User: The target is a DUF1579 domain-containing protein from Pseudomonadota: MGNAQNRSETVPVACPQALDVTALHLYGAWQARWDGVSEAATLTLGRSEDHPDGLRGTIRRPAGQSPAQALVAGDVDNGAFTLEESIDGRAISATWSGSFADQACGKEIRGTWTDTATRIERAFVLRKQPGWQ
The starting design is an 81-residue minibinder: QLLRSPADRRFVRDLLRIIAKKLRKEPRNAELAAEFDRIGDRAEGVVYSADEVEELIREAEGSLAPEDAFFAYWLLHRRTR

Computed backbone of the complex, before any changes:
């Protein structure tokens, strides 16, 4: 408890606790799944220069799914994951609100996805894809 | 929605400065970027509506990369819900 404060900031914590997850733990590719939806989507998240805890990227759904691709932006604040989708790059088409699973090293996010137009809500799970840890 | 509080007005200033920074990725946008900086320098003394700030973003949208334009809209939506 009292001796972790001298850790170098150039080496991120490999397995953060849920409340310690920051945006840098989230960069990369994620599999997105919704309750009641059989096909998964790929969410790619990257750094935002303008917002220290900010995330920017895209979501791509399999062929035949709508929307096929959307822009995303969001952030992490005190363990809360927020992400918003836009098909046209202007209006929000869907929102994601979630938290990090305990003992998952920041690699699993669960919450609620909401379609802005229809107000339909679906539970989601995001799982970070292998590649770098 | 009116962005009236001191915090709201600082948010508008900061957003306009972000837009100016992103416009400067392309040197041909230097005059437009300077315009956004000038508006930003005065922003704390002005009460903008959310619609007015959105219109300012729209004026820059065609000169910004799509992801930068969306991020500006996202910051506004986040602030105003």
């Amino acid at each position: 408890m009292g001796n972790a404060q001298n850790r170098s900031e150039t080496v991120p914590v490999a397995c953060p606790q849920a409340l310690d997850v920051t945006a840098l733990h989230l960069y990369g590719a994620w599999q997105a799944r919704w309750d009641g939806v059989s096909e998964a989507a790929t969410l790619t998240l990257g750094r935002s220069e303008d917002h220290p805890d900010g995330l920017r990227g895209t979501i791509r759904r399999p062929a035949g799914q709508s929307p096929a691709q959307a822009l995303v932006a969001g952030d992490v604040d005190n363990g809360a994951f927020t992400l918003e989708e836009s098909i046209d790059g202007r209006a929000i088409s869907a929102t994601w609100s979630g938290s990090f699973a305990d003992q998952a090293c920041g690699k699993e996010i669960r919450g609620t996805w909401t379609d802005t137009a229809t107000r339909i809500e679906r539970a989601f799970v995001l799982r970070k894809q292998p590649g770098w840890q | 929605q009116l962005l009236r509080s001191p915090a709201d007005r600082r948010f508008v200033r900061d957003l306009l400065r972000i837009i100016a920074k992103k416009l400067r990725k392309e040197p041909r946008n230097a005059e437009l970027a300077a315009e956004f900086d000038r508006i930003g320098d005065r922003a704390e003394g002005v009460v903008y509506s959310a619609d007015e700030v959105e219109e300012l973003i729209r004026e820059a949208e065609g000169s910004l990369a799509p992801e930068d334009a969306f991020f500006a809209y996202w910051l506004l939506h986040r602030r105003t819900r």
How does it sit?

Model: All structures and outcomes here are computed, not measured. The binder's fourth helix lies across the target's strands and loops. Its F70 rests on target L71, V72, A73, S86, G89 and I92, with F71 and W74 packing nearby. Around them, binder K21 and K22 pair with target D50, E61 with target R90, D68 with target R56, and R78 with target D75. Each mutant is compared with the template, the best design so far.

User: Does changing F to Y at position 70 and W to R at position 74 cost any binding?

Model: Yes, predicted binding falls sharply, and no reliable pose emerges. In the template, W74 covers target H51, A73 and G74 and hydrogen-bonds to E84. Arginine probably cannot replace that broad ring, but either substitution could be responsible.

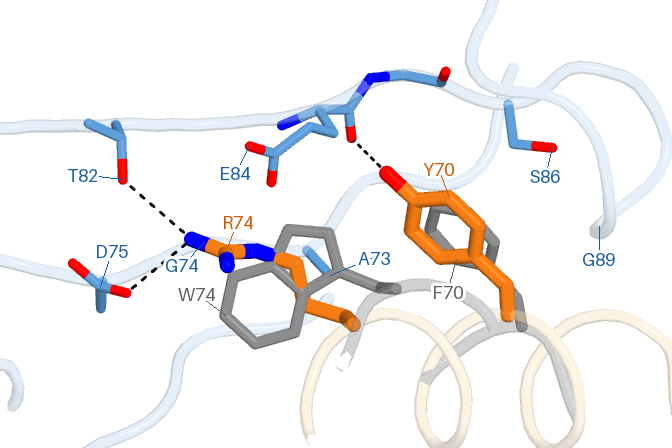
F to Y at position 70 and W to R at position 74 near target A73, E84 and S86, with old side chains gray, new ones orange and target residues blue. In every panel, a dashed line is a polar contact in that particular model; the description keeps to bonds found in a majority of the models.

User: Good or bad for binding: E to I at position 61 with F to Y at position 70?

Model: Very bad, by prediction. I61 gives up the salt bridge to target R90. Y70 hydrogen-bonds to the target's E84 backbone but leaves I92. The new bond apparently cannot offset the combined losses.

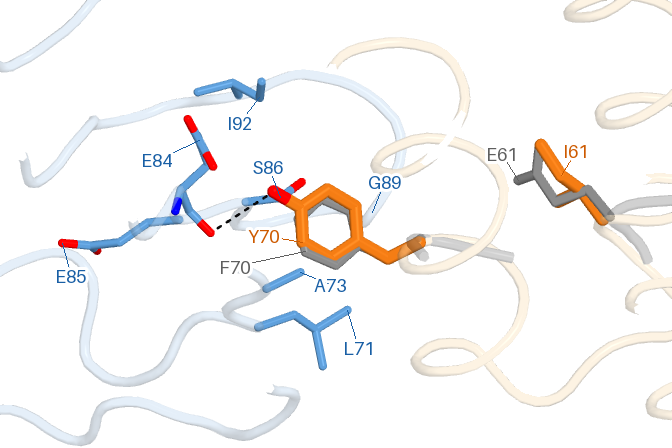
E to I at position 61 and F to Y at position 70, with target L71, E84 and I92.

User: Which binds more tightly, the template or a mutant with F to D at position 70?

Model: The template, by a wide predicted margin. The mutant has no dependable pose. A short, charged side chain presumably suits the largely nonpolar patch under F70 poorly.

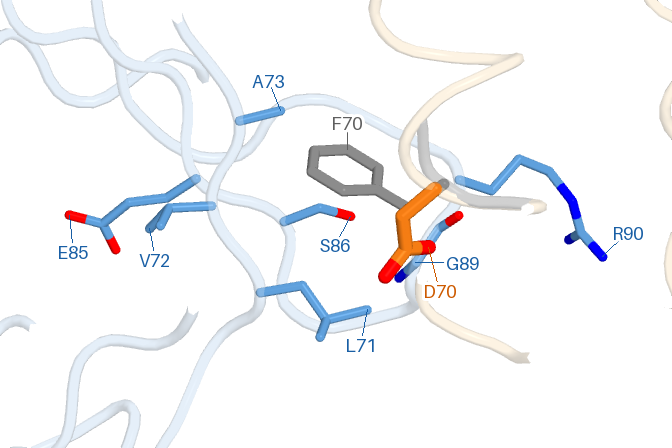
F to D at position 70, overlaid on the template's pose, with target L71, V72 and S86.

User: How do K to E at position 25 and F to H at position 71 alter the interaction?

Model: They diminish it in the model. Binder F71 packs against target S48, H51, R56 and A73, whereas H71 keeps only the R56 packing and hydrogen-bonds to S48. Binder K22 also loses its bridge to target D50. Position 25 makes no lasting contact either way, though its charge reversal could matter.

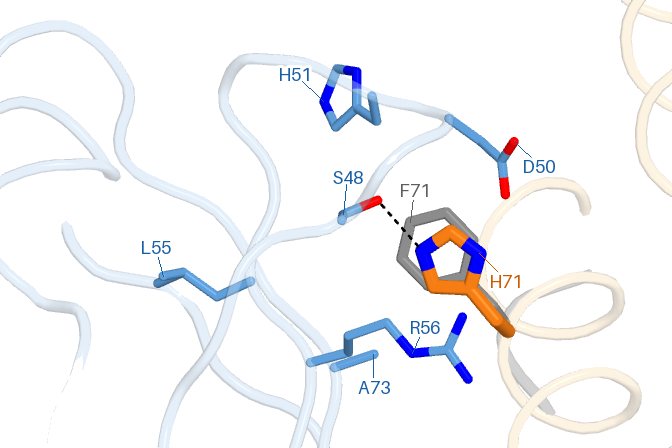
F to H at position 71, with target S48, H51 and R56.

User: What happens to recognition with F to Y at position 70 and F to L at position 71?

Model: It is predicted to suffer badly, with no trustworthy pose. Two neighboring rings that pack on the target change together, so their effects cannot be separated.

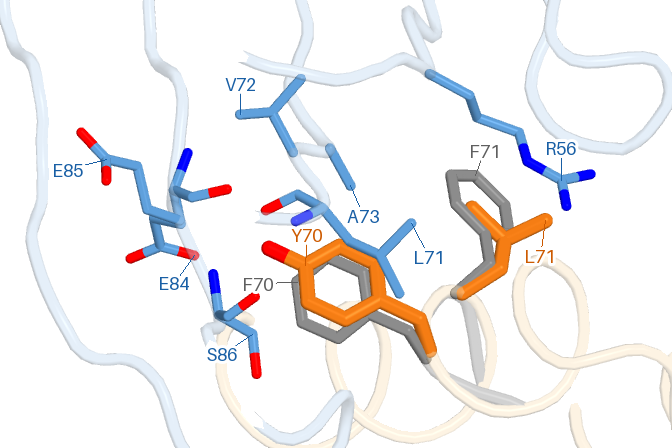
F to Y at position 70 and F to L at position 71, overlaid on the template's pose, with target R56, L71 and A73.

User: Is there a cost to R to Y at position 78?

Model: Yes, predicted binding drops. R78 forms a salt bridge with target D75, which tyrosine only grazes, so the positive charge seems useful here.

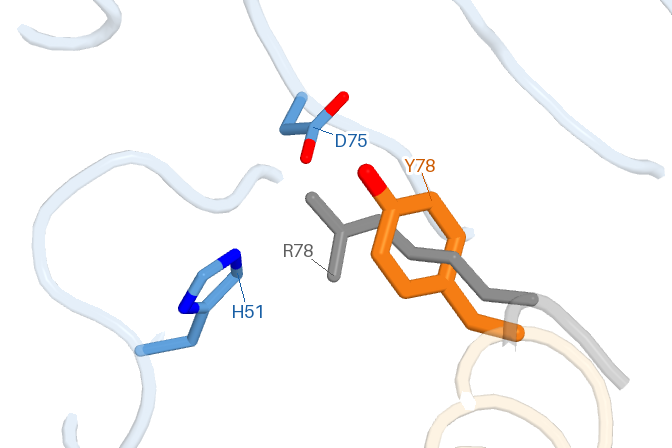
R to Y at position 78, with target H51 and D75.

User: Is K to D at position 21 with E to R at position 67 good or bad?

Model: Bad, in the prediction. D21 loses the bridge to target D50. R67 pairs with target E49, but trades a backbone hydrogen bond to target R56 for a like charge beside it, and binder D68 loses its R56 bridge. Both reversals plausibly work against the local charges.

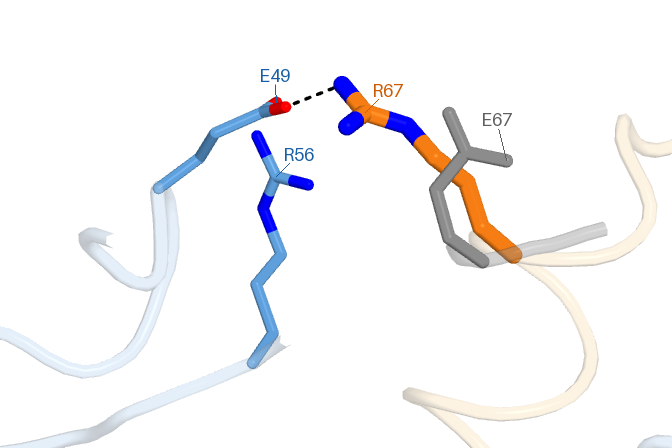
E to R at position 67, with target E49 and R56.

User: Compare the template with F to Y at position 70 plus F to A at position 71. Which binds better?

Model: The template is predicted to bind far better, and the mutant finds no convincing pose. Alanine removes the ring lying on target R56. Every mutant with Y70 so far fares very poorly, which casts suspicion on its hydroxyl, though it never appears alone.

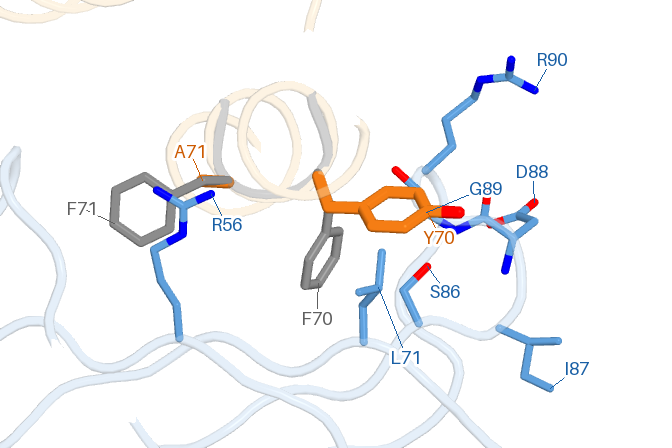
F to Y at position 70 and F to A at position 71, overlaid on the template's pose, with target R56, L71 and S86.

User: What does I to Y at position 18 do to the interaction?

Model: It leaves the predicted strength about the same. Y18 keeps the packing on target D50 and reaches target H51, while binder W74 loses H51. The gains and losses may cancel, and the template keeps I18.

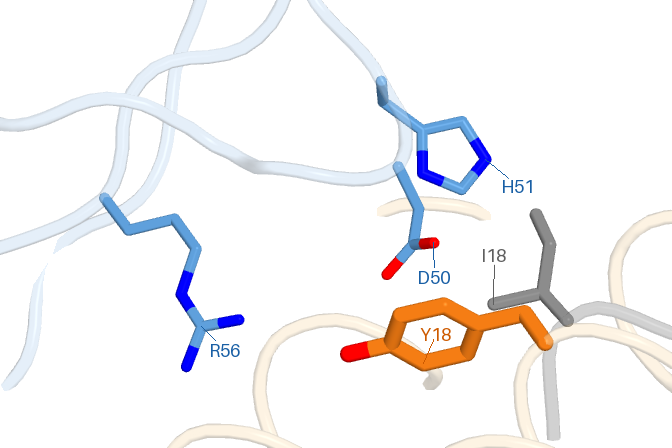
I to Y at position 18, with target D50, H51 and R56.

User: How is recognition affected by R to A at position 10 with F to H at position 71?

Model: It improves in the model, and this becomes the template. H71 again hydrogen-bonds to target S48 and packs on R56. Binder H77 gains a hydrogen bond to target E84, while K21 loses its D50 bridge. Position 10 has no stable target contact, so the contacts don't explain why H71 fares better alongside A10 than alongside E25.

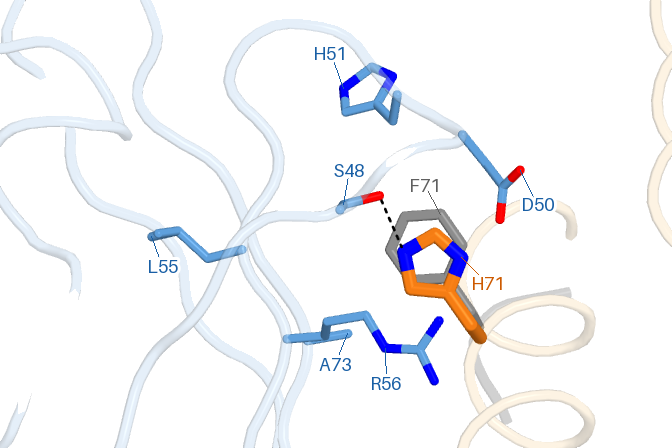
F to H at position 71, with target S48, R56 and A73.

User: Do P to R at position 66 and H to Y at position 77 cost anything?

Model: No, predicted binding rises, and both carry forward. Where proline only brushes target L71, R66 packs against it and hydrogen-bonds to the target's I87 backbone. Y77 swaps the hydrogen bond to target E84 for packing and stays on I92. Either could supply the gain.

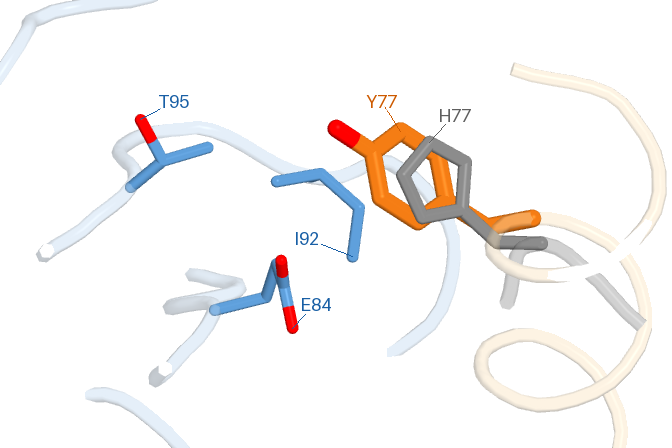
H to Y at position 77, with target E84, I92 and T95.

User: Good or bad: F to M at position 70?

Model: Very bad, by prediction, with no credible pose. Methionine is nonpolar too, so the patch around target L71 and I92 seems to need phenylalanine's flat, rigid shape as well.

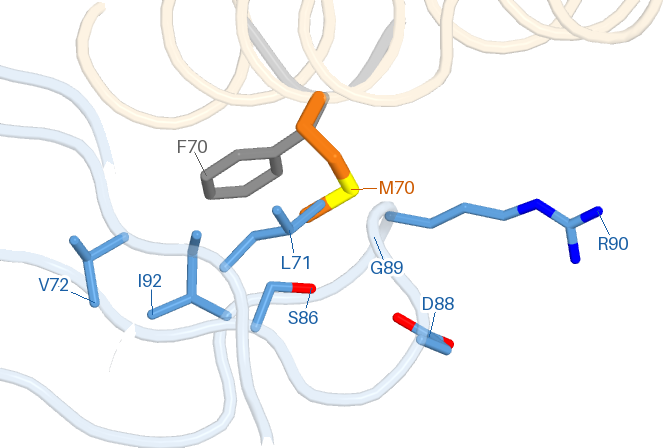
F to M at position 70, overlaid on the template's pose, with target L71, V72 and I92.

User: Which holds tighter, the template or R to W at position 66?

Model: The template, by a large computed margin. W66 still packs on target L71, adds D88 and G89, and moves the backbone hydrogen bond from I87 to D88. These contacts don't explain such a drop, though arginine's flexibility or its charge near acidic D88 may matter.

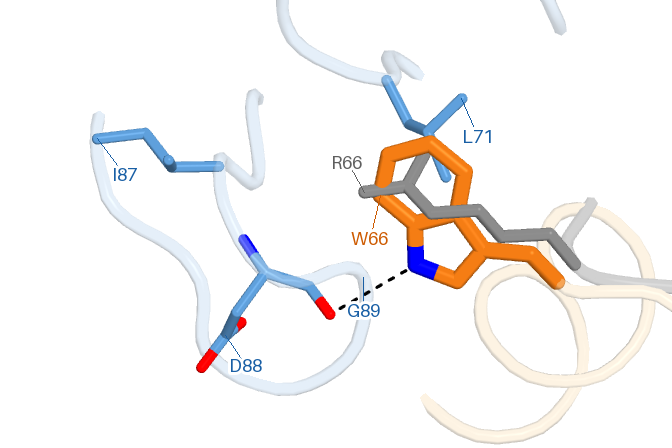
R to W at position 66, with target L71, I87 and D88.

User: How does K to Y at position 22 change the interaction?

Model: It enhances it in the model, giving a new template. K22 bridges to target E49 and D50 but sits near the positive R56. Y22 packs on D50 and hydrogen-bonds to it, and binder L75 settles onto target D50 and H51. Added packing and less repulsion probably outweigh the lost bridges.

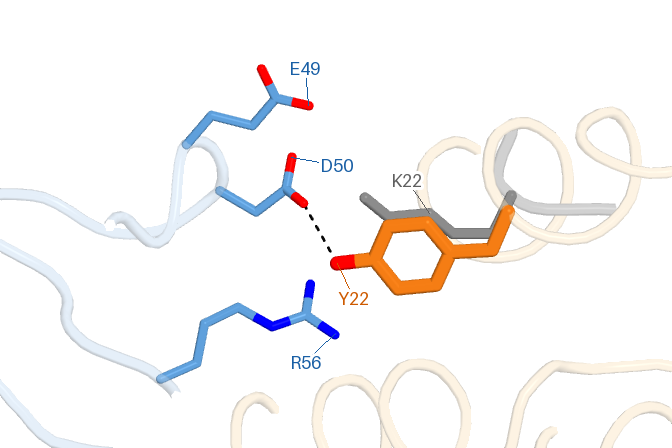
K to Y at position 22, with target E49, D50 and R56.

User: I wonder how A to Q at position 69 affects recognition.

Model: Predicted recognition is essentially unchanged, so A69 stays. Q69 hydrogen-bonds to the backbone of target G89, which alanine scarcely reaches. However, binder R66 slips off target L71 and F70 off I92, perhaps offsetting the gain.

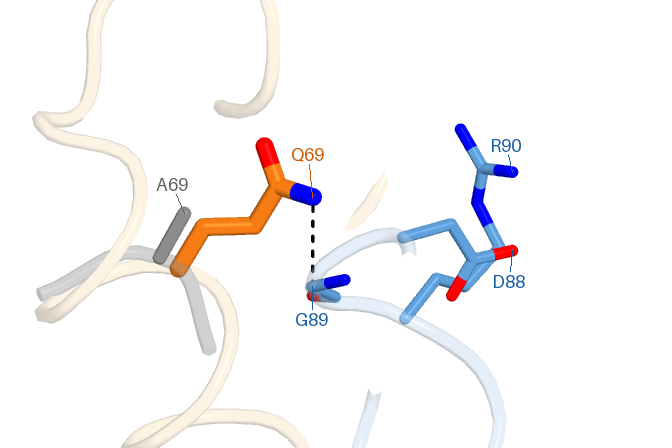
A to Q at position 69, with target D88, G89 and R90.

User: Does Y to E at position 22 cost any binding?

Model: Yes, predicted binding weakens. The ring's packing and hydrogen bond give way to a negative charge beside target D50, and binder L75 leaves target H51. With the lysine result, this suggests a neutral side chain suits a spot near both D50 and R56.

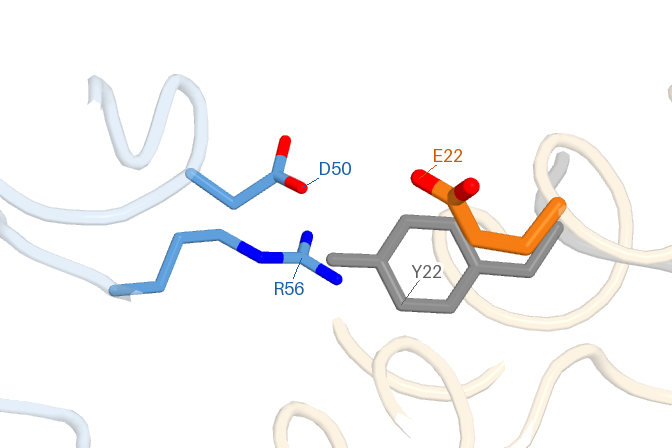
Y to E at position 22, with target D50 and R56.

User: Which design is best overall?

Model: The one carrying A10, Y22, R66, H71 and Y77: QLLRSPADRAFVRDLLRIIAKYLRKEPRNAELAAEFDRIGDRAEGVVYSADEVEELIREAEGSLAREDAFHAYWLLYRRTR
It is predicted to bind far better than the start, with a confidently modelled interface.

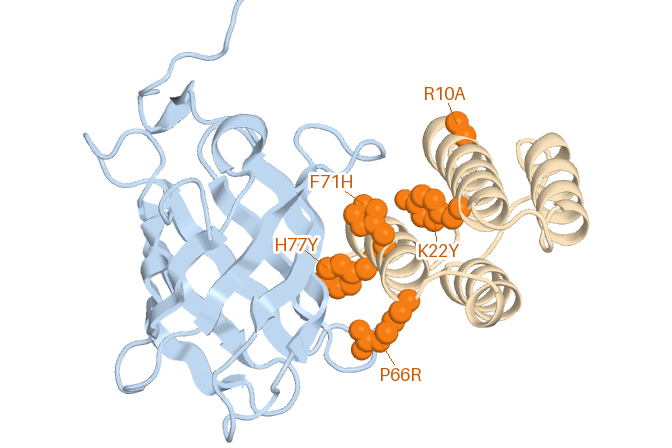
The final complex, with the target pale blue, the binder pale orange and side chains that differ from the start as orange spheres.

User: What does this target want from a binder?

Model: The predictions favor phenylalanine at binder position 70, on the patch around target L71, V72 and I92. Beside it, the best design has W74 over target H51 and A73, H71 bonded to S48, and Y77 on E84 and I92, though none of these is tested alone.

At the rim, they favor a neutral, hydrogen-bonding ring at position 22 against target D50, arginine at 66 by the target's I87 loop, and a positive charge at 78 facing target D75. The best design also keeps K21 near target E49 and D50, E67 and D68 by R56, and E61 by R90.

They disfavor replacing F70, even conservatively, along with tryptophan at 66, an acid at 22, and reversing the charges at 21 and 67 together. Extra contacts at 18 or 69 bring no predicted gain.